Side-chain requirements of a nanobody interface with a rhodanese domain

An aspartate on one of the target's helices offers a negative charge amid a surface made largely of serines, glycines and short hydrophobic side chains. The target is a rhodanese domain-containing protein from Macrostomum lignano, and the binder is a nanobody of 114 residues. All structures and outcomes here are computed rather than measured, with the effect of each swap inferred from how a model rates the predicted interface.

Target sequence: MAKPVSYDEVVKMLKTNSGCLLDVRTQEELDTHGRYPKYIHVPHSEVAEAMQLPDSKFKARYHGDKPKAGDQIITSCMAGKRAGMAADALAKLNFTNVGVYSGSFSDWKSQQADPAKAYKD

Starting nanobody: QVQLVESGGGLVQVGGSLRLSCVVSGSDFDDAAVGWYRQAPGKRREMVADIAAYGGTLYAGSVKGRFTISRDNAKKTSYLQMNNVKPEDTGVYYCRLVLYEVYWGQGTQVTVSS

The two are predicted to dock like this:
């Protein structure tokens, strides 16, 4: 099973630009609830197909560089369930460094309300 | 209406054990992440443990190896097993449920005495 990661680990990855935050929510959820400061959006049902696309087609469709199999990837959805499913799909495709943001965007949003925890971009 | 009710708090001797429960109603518990947080007097509320809907667990470094979070989806309940408790574990323990919104319980007091 993919390793769960904390809010602080997500913040560290974003600040050091050391990995990919893969947001697997629907477009409506992004529009309604908000977006991460840095992310690649691939709806969870598309993850397996998307990661098998050639790099140029992935970039054209998802507007970001396709992660390589050894790259750090943190999956995220609204509350963690679809993120776990996405991480399972990635593991089957031999992505070896995949974590799941357990509380996902709901947790992220709640952390921004705390000035001591809020992400400063 | 989502409700979270913590129970199991109380007085426990240093080195002892205590089990907290959080019963959730009015929500899709199976889809939620569940967490336990604590707040000691004069300190910020801090994460203690988290269990994802798929079962993955996270722990604060200060409790790893001593505390165990679990969930029983049939009973819509999360448990925090607290073993080998220390004076610094004293505080109000809150259950936290993460769905589209974040919900908190009212808290249960844990006091570790020597």
């Amino acid at each position: 099973m993919a390793k769960p990661v904390s809010y602080d680990e997500v913040v560290k990855m974003l600040k050091t630009n050391s990995g990919c935050l893969l947001d697997v929510r629907t477009q409506e959820e992004l529009d309604t609830h908000g977006r991460y400061p840095k992310y690649i959006h691939v709806p969870h049902s598309e993850v397996a197909e998307a990661m098998q696309l050639p790099d140029s087609k992935f970039k054209a469709r998802y507007h970001g560089d396709k992660p390589k199999a050894g790259d750090q990837i943190i999956t995220s959805c609204m509350a963690g369930k679809r993120a776990g499913m996405a991480a399972d799909a990635l593991a089957k495709l031999n992505f070896t460094n995949v974590g799941v943001y357990s509380g996902s965007f709901s947790d992220w949003k709640s952390q921004q309300a705390d000035p001591a925890k809020a992400y400063k971009d | 209406q989502v409700q979270l009710v913590e129970s199991g708090g109380g007085l426990v001797q240093v080195g002892g054990s205590l089990r907290l429960s959080c019963v959730v109603s009015g929500s899709d518990f199976d889809d939620a992440a569940v967490g336990w947080y604590r707040q000691a007097p004069g300190k910020r509320r801090e994460m203690v443990a988290d269990i994802a809907a798929y079962g993955g667990t996270l722990y604060a470094g200060s409790v790893k190896g001593r505390f165990t979070i679990s969930r029983d989806n049939a009973k819509k309940t999360s448990y925090l097993q607290m073993n080998n408790v220390k004076p610094e574990d004293t505080g109000v323990y809150y259950c936290r449920l993460v769905l589209y919104e974040v919900y908190w319980g009212q808290g249960t007091q844990v006091t570790v005495s020597s």

Numbering runs sequentially along each chain and follows no antibody scheme. In the starting model, that aspartate, Asp107, forms a salt bridge with Arg96 in the binder's CDR3, while the rest of this loop reaches target Glu29, His33, Met78, Gly103, Ser106 and Ser110. CDR2 meets target Pro4, Val5, Ser6, Val100 and Ser102. Binder Asp31 in CDR1 pairs with target Lys81, and framework Arg44 with target Asp114. Every swap is made in the binder, and each candidate derives from and is compared with the incumbent, the best design so far.

1. Ala52Phe with Leu58Asp, both in CDR2, is predicted to weaken binding greatly. Ala52 only grazes target Ser102 in the incumbent, whereas Leu58 packs against target Pro4, Val5 and Ser6. The candidate cannot be placed with confidence, so its contacts are unknown. A ring may crowd the serine, or a carboxylate may be ill suited to the largely nonpolar patch, and the paired swaps do not distinguish these explanations.

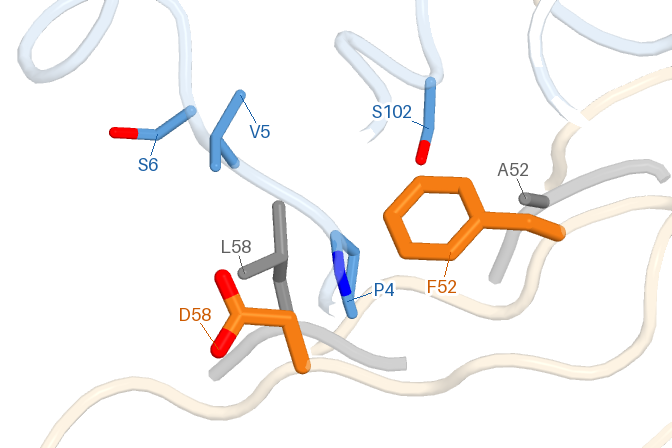
Leu58Asp and Ala52Phe near target Pro4, Val5, Ser6 and Ser102, with old side chains gray, new ones orange and target residues blue. Only one of the repeated predictions is pictured each time, with dashes for its possible hydrogen bonds; the text goes by what most predictions agree on, which may be fewer bonds.

2. With Tyr54Phe in CDR2, predicted affinity increases. The tyrosine rests on target Val100, and the phenylalanine keeps that contact while adding target Pro4. Since the swap removes only a hydroxyl, the likely reason is that a wholly nonpolar ring settles more easily among these hydrophobic neighbours. This candidate becomes the incumbent.

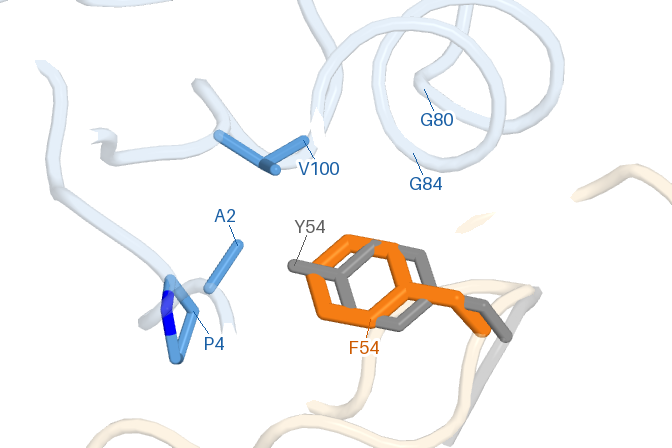
Tyr54Phe with target Ala2, Pro4, Gly80, Gly84 and Val100.

3. Combining Ala52Asn in CDR2 with Leu99Ser in CDR3 is predicted to weaken binding. Asn52 forms a hydrogen bond to target Ser102, but binder Asp50 loses its own bond to that residue. Phe54 shifts from target Pro4 and Val100 to Lys81 and Gly84, and Asp31 gains packing on target Lys81. Position 99 keeps its backbone hydrogen bond to target Ser106. The new polar contact thus appears to replace an existing one, and neither swap is kept.

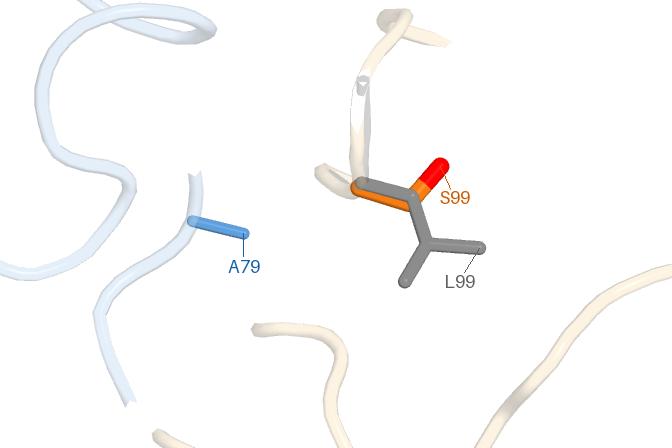
Leu99Ser beside target Ala79.

4. Asp31Tyr in CDR1, together with Asp50Gly in CDR2, sharply decreases predicted affinity. The swaps remove the carboxylates that form the salt bridge to target Lys81 and the hydrogen bond to target Ser102, and no reliable binding geometry emerges. Those losses, the bulk of the tyrosine or the flexibility of the glycine could each contribute.

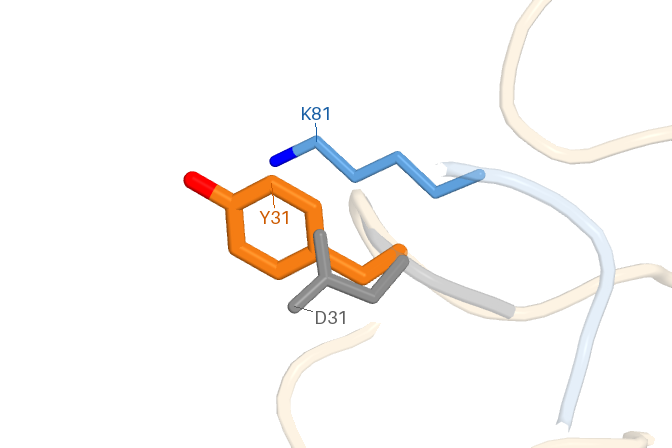
Asp31Tyr near target Lys81, with the variant laid onto the earlier design's pose.

5. Ala52Val with Leu58Arg is predicted to weaken binding severely. The modelled complex is too uncertain to show new contacts. Arginine brings a long, charged side chain to the place where leucine covers target Pro4, Val5 and Ser6, which is plausibly costly, although the branched valine may also fit poorly beside target Ser102.

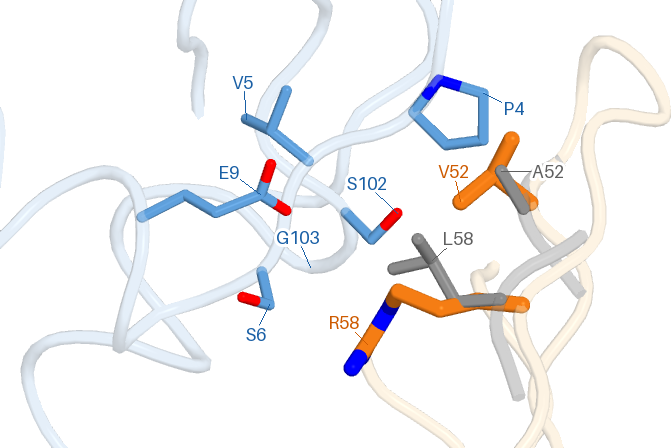
Leu58Arg and Ala52Val with target Pro4, Val5, Ser6, Glu9, Ser102 and Gly103.

6. Leu99Ser on its own decreases predicted affinity. The backbone hydrogen bond to target Ser106 persists, while binder Asp31 and Val98 gain packing on target Lys81 and Asp107, respectively. These contacts do not explain the decline. The result does show that the serine is unfavourable in this incumbent, and it may account for the outcome of candidate 3.

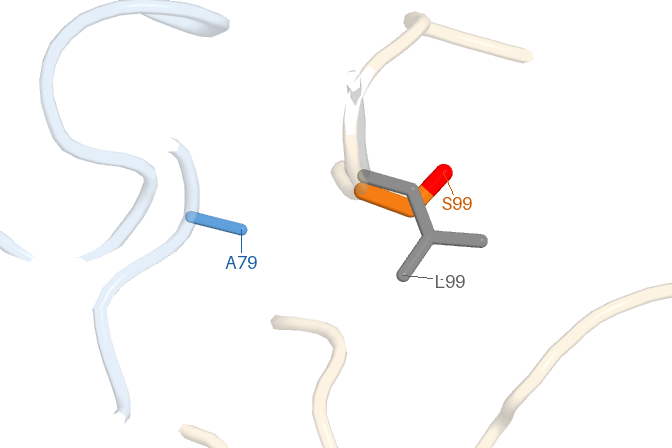
Leu99Ser and the nearby target residue Ala79.

7. For Ala52Phe with Leu58Asn, predicted affinity falls steeply. As with candidate 1, the nanobody finds no dependable placement, so making position 58 neutral instead of acidic does not rescue the pair. Either the ring near target Ser102 or the loss of leucine from target Pro4, Val5 and Ser6 may be responsible.

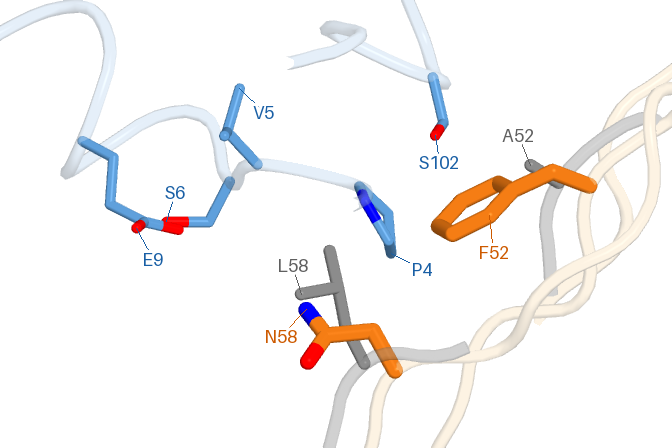
Leu58Asn and Ala52Phe with target Pro4, Val5, Ser6, Glu9 and Ser102.

8. Two CDR3 swaps, Leu99Glu and Tyr100Phe, are predicted to weaken binding greatly. Both positions retain their backbone hydrogen bonds to target Ser106, the ring still lies on target Met78, and Asp31 gains packing on target Lys81. What disappears is the hydrogen bond from the tyrosine hydroxyl to target Glu29. That loss is a reasonable explanation, though the new charge at position 99 may share the cost.

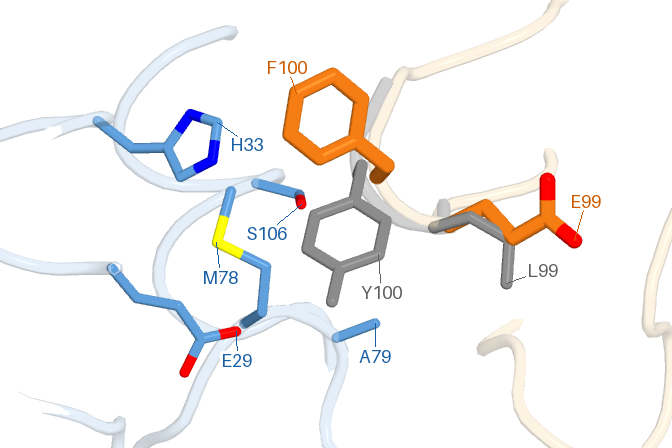
Tyr100Phe and Leu99Glu with target Glu29, His33, Met78, Ala79 and Ser106.

9. Predicted affinity decreases with Leu99Phe and Val102Ile, both in CDR3. Phe99 preserves the backbone bond to target Ser106, and the longer Ile102 packs on that serine instead of target Ser110. Binder Tyr100 gains a hydrogen bond to target Arg82, and Asp31 packs on target Lys81. The added bulk may disturb the seating of the loop along the helix, but the contacts offer no clear cause.

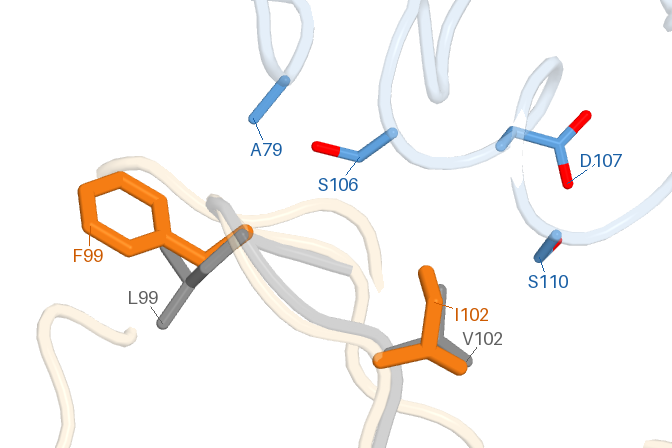
Leu99Phe and Val102Ile with target Ala79, Ser106, Asp107 and Ser110.

10. The single CDR3 swap Arg96Glu is predicted to weaken binding drastically. Arginine supplies a salt bridge to target Asp107 and a hydrogen bond to target Ser110, and with glutamate the model no longer settles on a credible complex. The reversal presumably exchanges attraction to the aspartate for repulsion. Because nothing else changes, the effect belongs to this position.

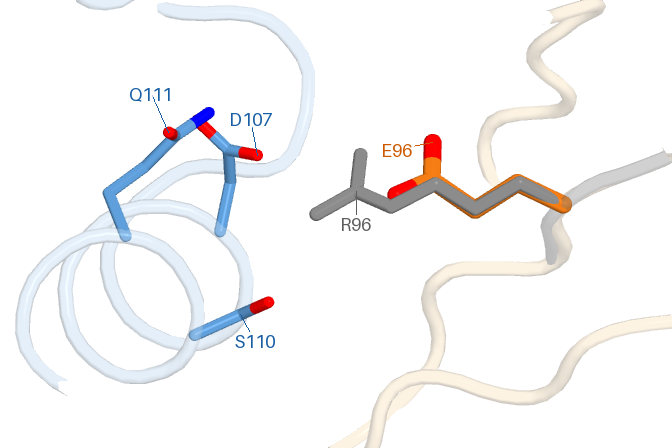
Arg96Glu near target Asp107, Ser110 and Gln111, with the variant superposed on the earlier design's pose.

11. Leu58Phe with Tyr100Phe produces a large decrease in predicted affinity. Phe58 touches target Ser6 but gives up Pro4 and Val5, suggesting that a flat ring fits this patch less well than a branched chain. Phe100 again keeps target Met78 and Ser106 while losing the bond to Glu29. The missing hydroxyl is shared with candidate 8, which strengthens the case for it without isolating it.

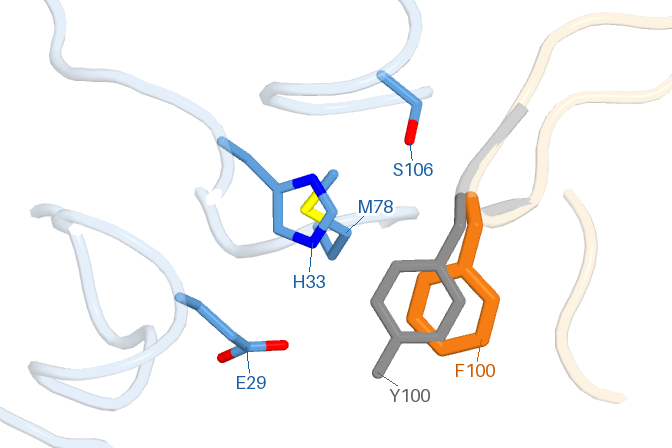
Tyr100Phe with target Glu29, His33, Met78 and Ser106.

12. Asp31Ala leaves predicted affinity essentially unchanged, and the incumbent stands. The salt bridge to target Lys81 vanishes, and the alanine merely brushes target Ala79. Such a bridge may contribute little if water competes for both charges. By inference, the decline of candidate 4 owes more to the incoming tyrosine or to Asp50Gly than to the loss of this ion pair.

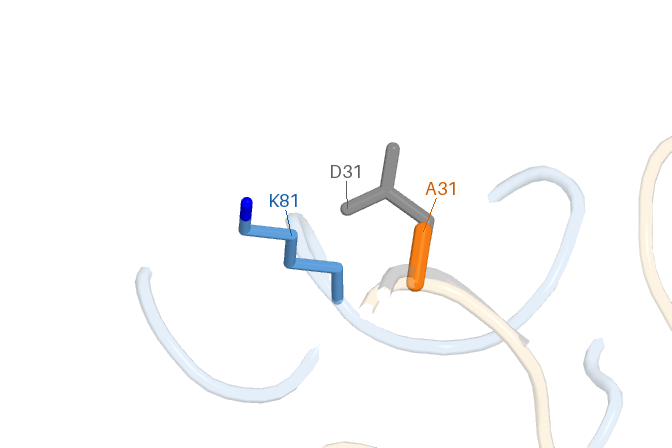
Asp31Ala beside target Lys81.

13. Val98Gln and Leu99Trp, adjacent in CDR3, are together predicted to weaken binding severely. In the incumbent, Val98 fits against target Gly103 and Ser106, and the backbone of Leu99 bonds to the same serine. The candidate has no well-defined position on the target. Larger side chains may prevent this close approach, although their separate effects are unknown.

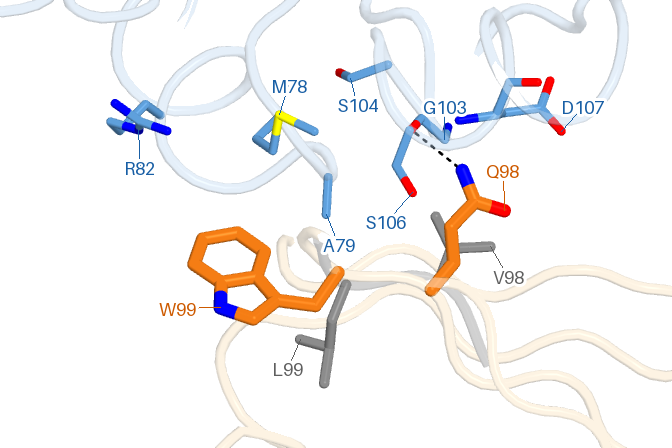
Val98Gln and Leu99Trp with target Met78, Ala79, Arg82, Gly103, Ser104, Ser106 and Asp107.

14. With Phe54Tyr and Leu99Pro, predicted affinity decreases sharply. The restored tyrosine keeps target Val100 but exchanges Pro4 for Met1, and binder Leu58 loses target Val5. Pro99 still makes the backbone bond to target Ser106, presumably through its carbonyl. The decline exceeds what simply undoing candidate 2 would suggest, so the rigid proline probably adds a penalty.

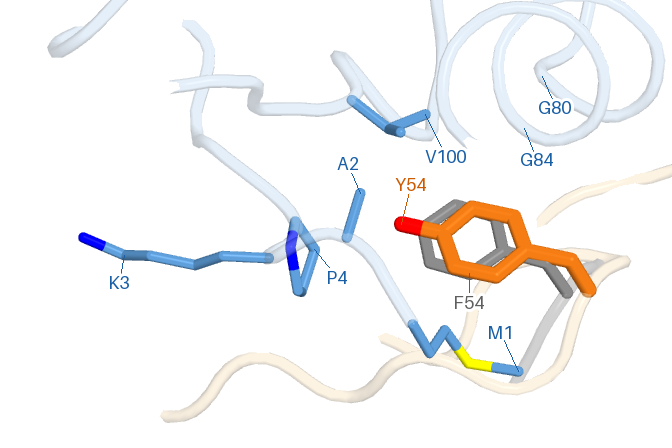
Phe54Tyr with target Met1, Ala2, Lys3, Pro4, Gly80, Gly84 and Val100.

15. Ala32Ser with Ala33Leu, both in CDR1, is predicted to strengthen binding. Position 32 has no persistent target contact before or after. Ala33 only skims target Ala79, Ser102 and Gly103, whereas Leu33 packs against the latter two, and binder Asp50 loses its hydrogen bond to target Ser102. The leucine probably fills spare room over these small residues, though an indirect effect of the serine remains possible. Both swaps pass into the new incumbent.

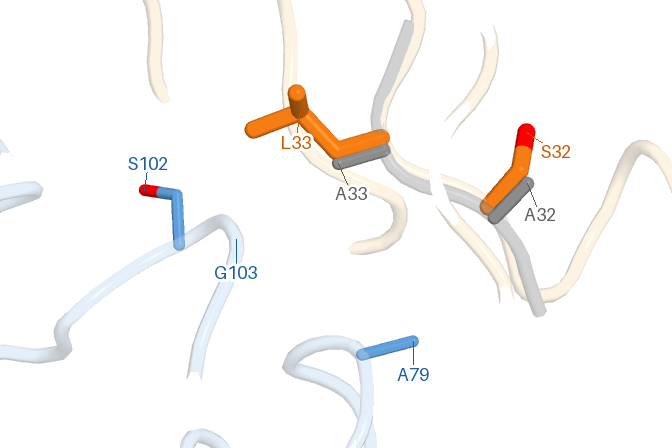
Ala33Leu and Ala32Ser with target Ala79, Ser102 and Gly103.

16. Asp31Val with Tyr100Asn is predicted to weaken binding greatly. Val31 replaces the salt bridge to target Lys81 with packing. Asn100 retains the backbone bond to target Ser106, but loses the hydrogen bond to Glu29 and the ring's packing on Glu29, His33 and Met78. Since alanine is tolerated at position 31, removal of the tyrosine is the likelier cause.

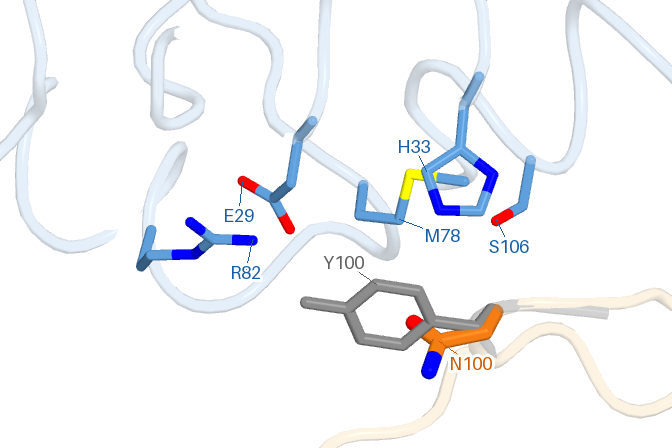
Tyr100Asn with target Glu29, His33, Met78, Arg82 and Ser106.

17. When Ala52Asn and Leu99Ser are made in the incumbent carrying Ser32 and Leu33, predicted affinity increases. Asn52 both bonds to and packs on target Ser102, and Ser99 keeps the backbone bond to target Ser106. Phe54 gains target Gly84 and loses Pro4, while Tyr100 adds a hydrogen bond to target Arg82. The same pair is unfavourable in candidate 3, so the CDR1 swaps evidently alter its effect. One possibility is that Asp50 has already released target Ser102, making the asparagine's bond a net addition. Both swaps are retained, although neither can be credited alone.

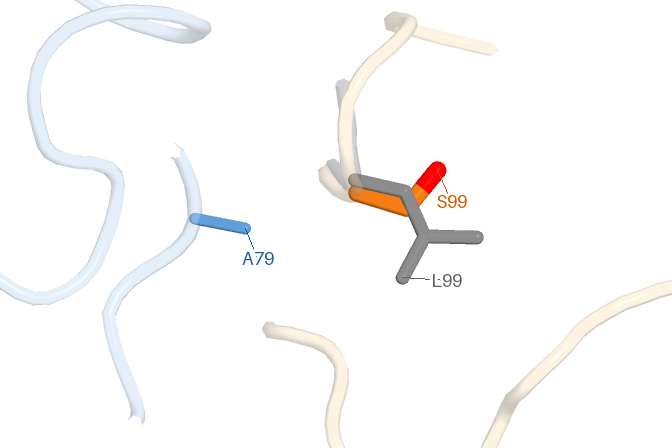
Leu99Ser shown with target Ala79.

Candidate 17 is the best design overall. It differs from the start by Ala32Ser, Ala33Leu, Ala52Asn, Tyr54Phe and Leu99Ser, its interface is modelled with confidence, and its predicted affinity is much higher.

Final nanobody: QVQLVESGGGLVQVGGSLRLSCVVSGSDFDDSLVGWYRQAPGKRREMVADINAFGGTLYAGSVKGRFTISRDNAKKTSYLQMNNVKPEDTGVYYCRLVSYEVYWGQGTQVTVSS

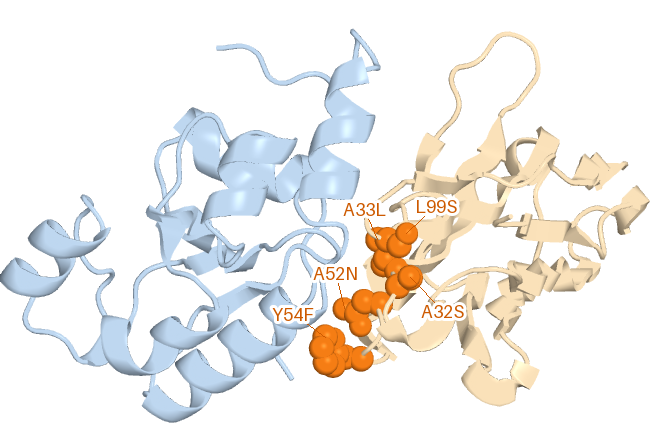
The final complex, with the target pale blue, the binder pale orange and side chains that differ from the start as orange spheres.

The predictions favour a binder anchored by CDR3. Arginine at position 96 serves target Asp107 and Ser110, with the strongest evidence from an isolated swap. Tyrosine at position 100 appears to suit the site by laying a ring on target Met78 and offering hydrogen bonds to Glu29 and Arg82. Compact valines at positions 98 and 102 fit along the target's Gly103 to Ser110 stretch. Position 99 binds through its backbone, yet its side chain still matters, and serine is favoured only alongside the other retained swaps.

Outside CDR3, the models favour leucine at position 58 over target Pro4, Val5 and Ser6, and phenylalanine at position 54, which ends up against target Met1, Lys81 and Gly84. Target Ser102 is best served by packing from Leu33 combined with a hydrogen bond from Asn52. The salt bridge from Asp31 appears dispensable, and that from Arg44 is untested. The predictions argue against a negative charge at position 96 and, on the weaker evidence of paired swaps, against removing the hydroxyl or ring of Tyr100, placing polar or aromatic residues at 58, introducing phenylalanine or valine at 52, or enlarging the side chains at 98, 99 and 102.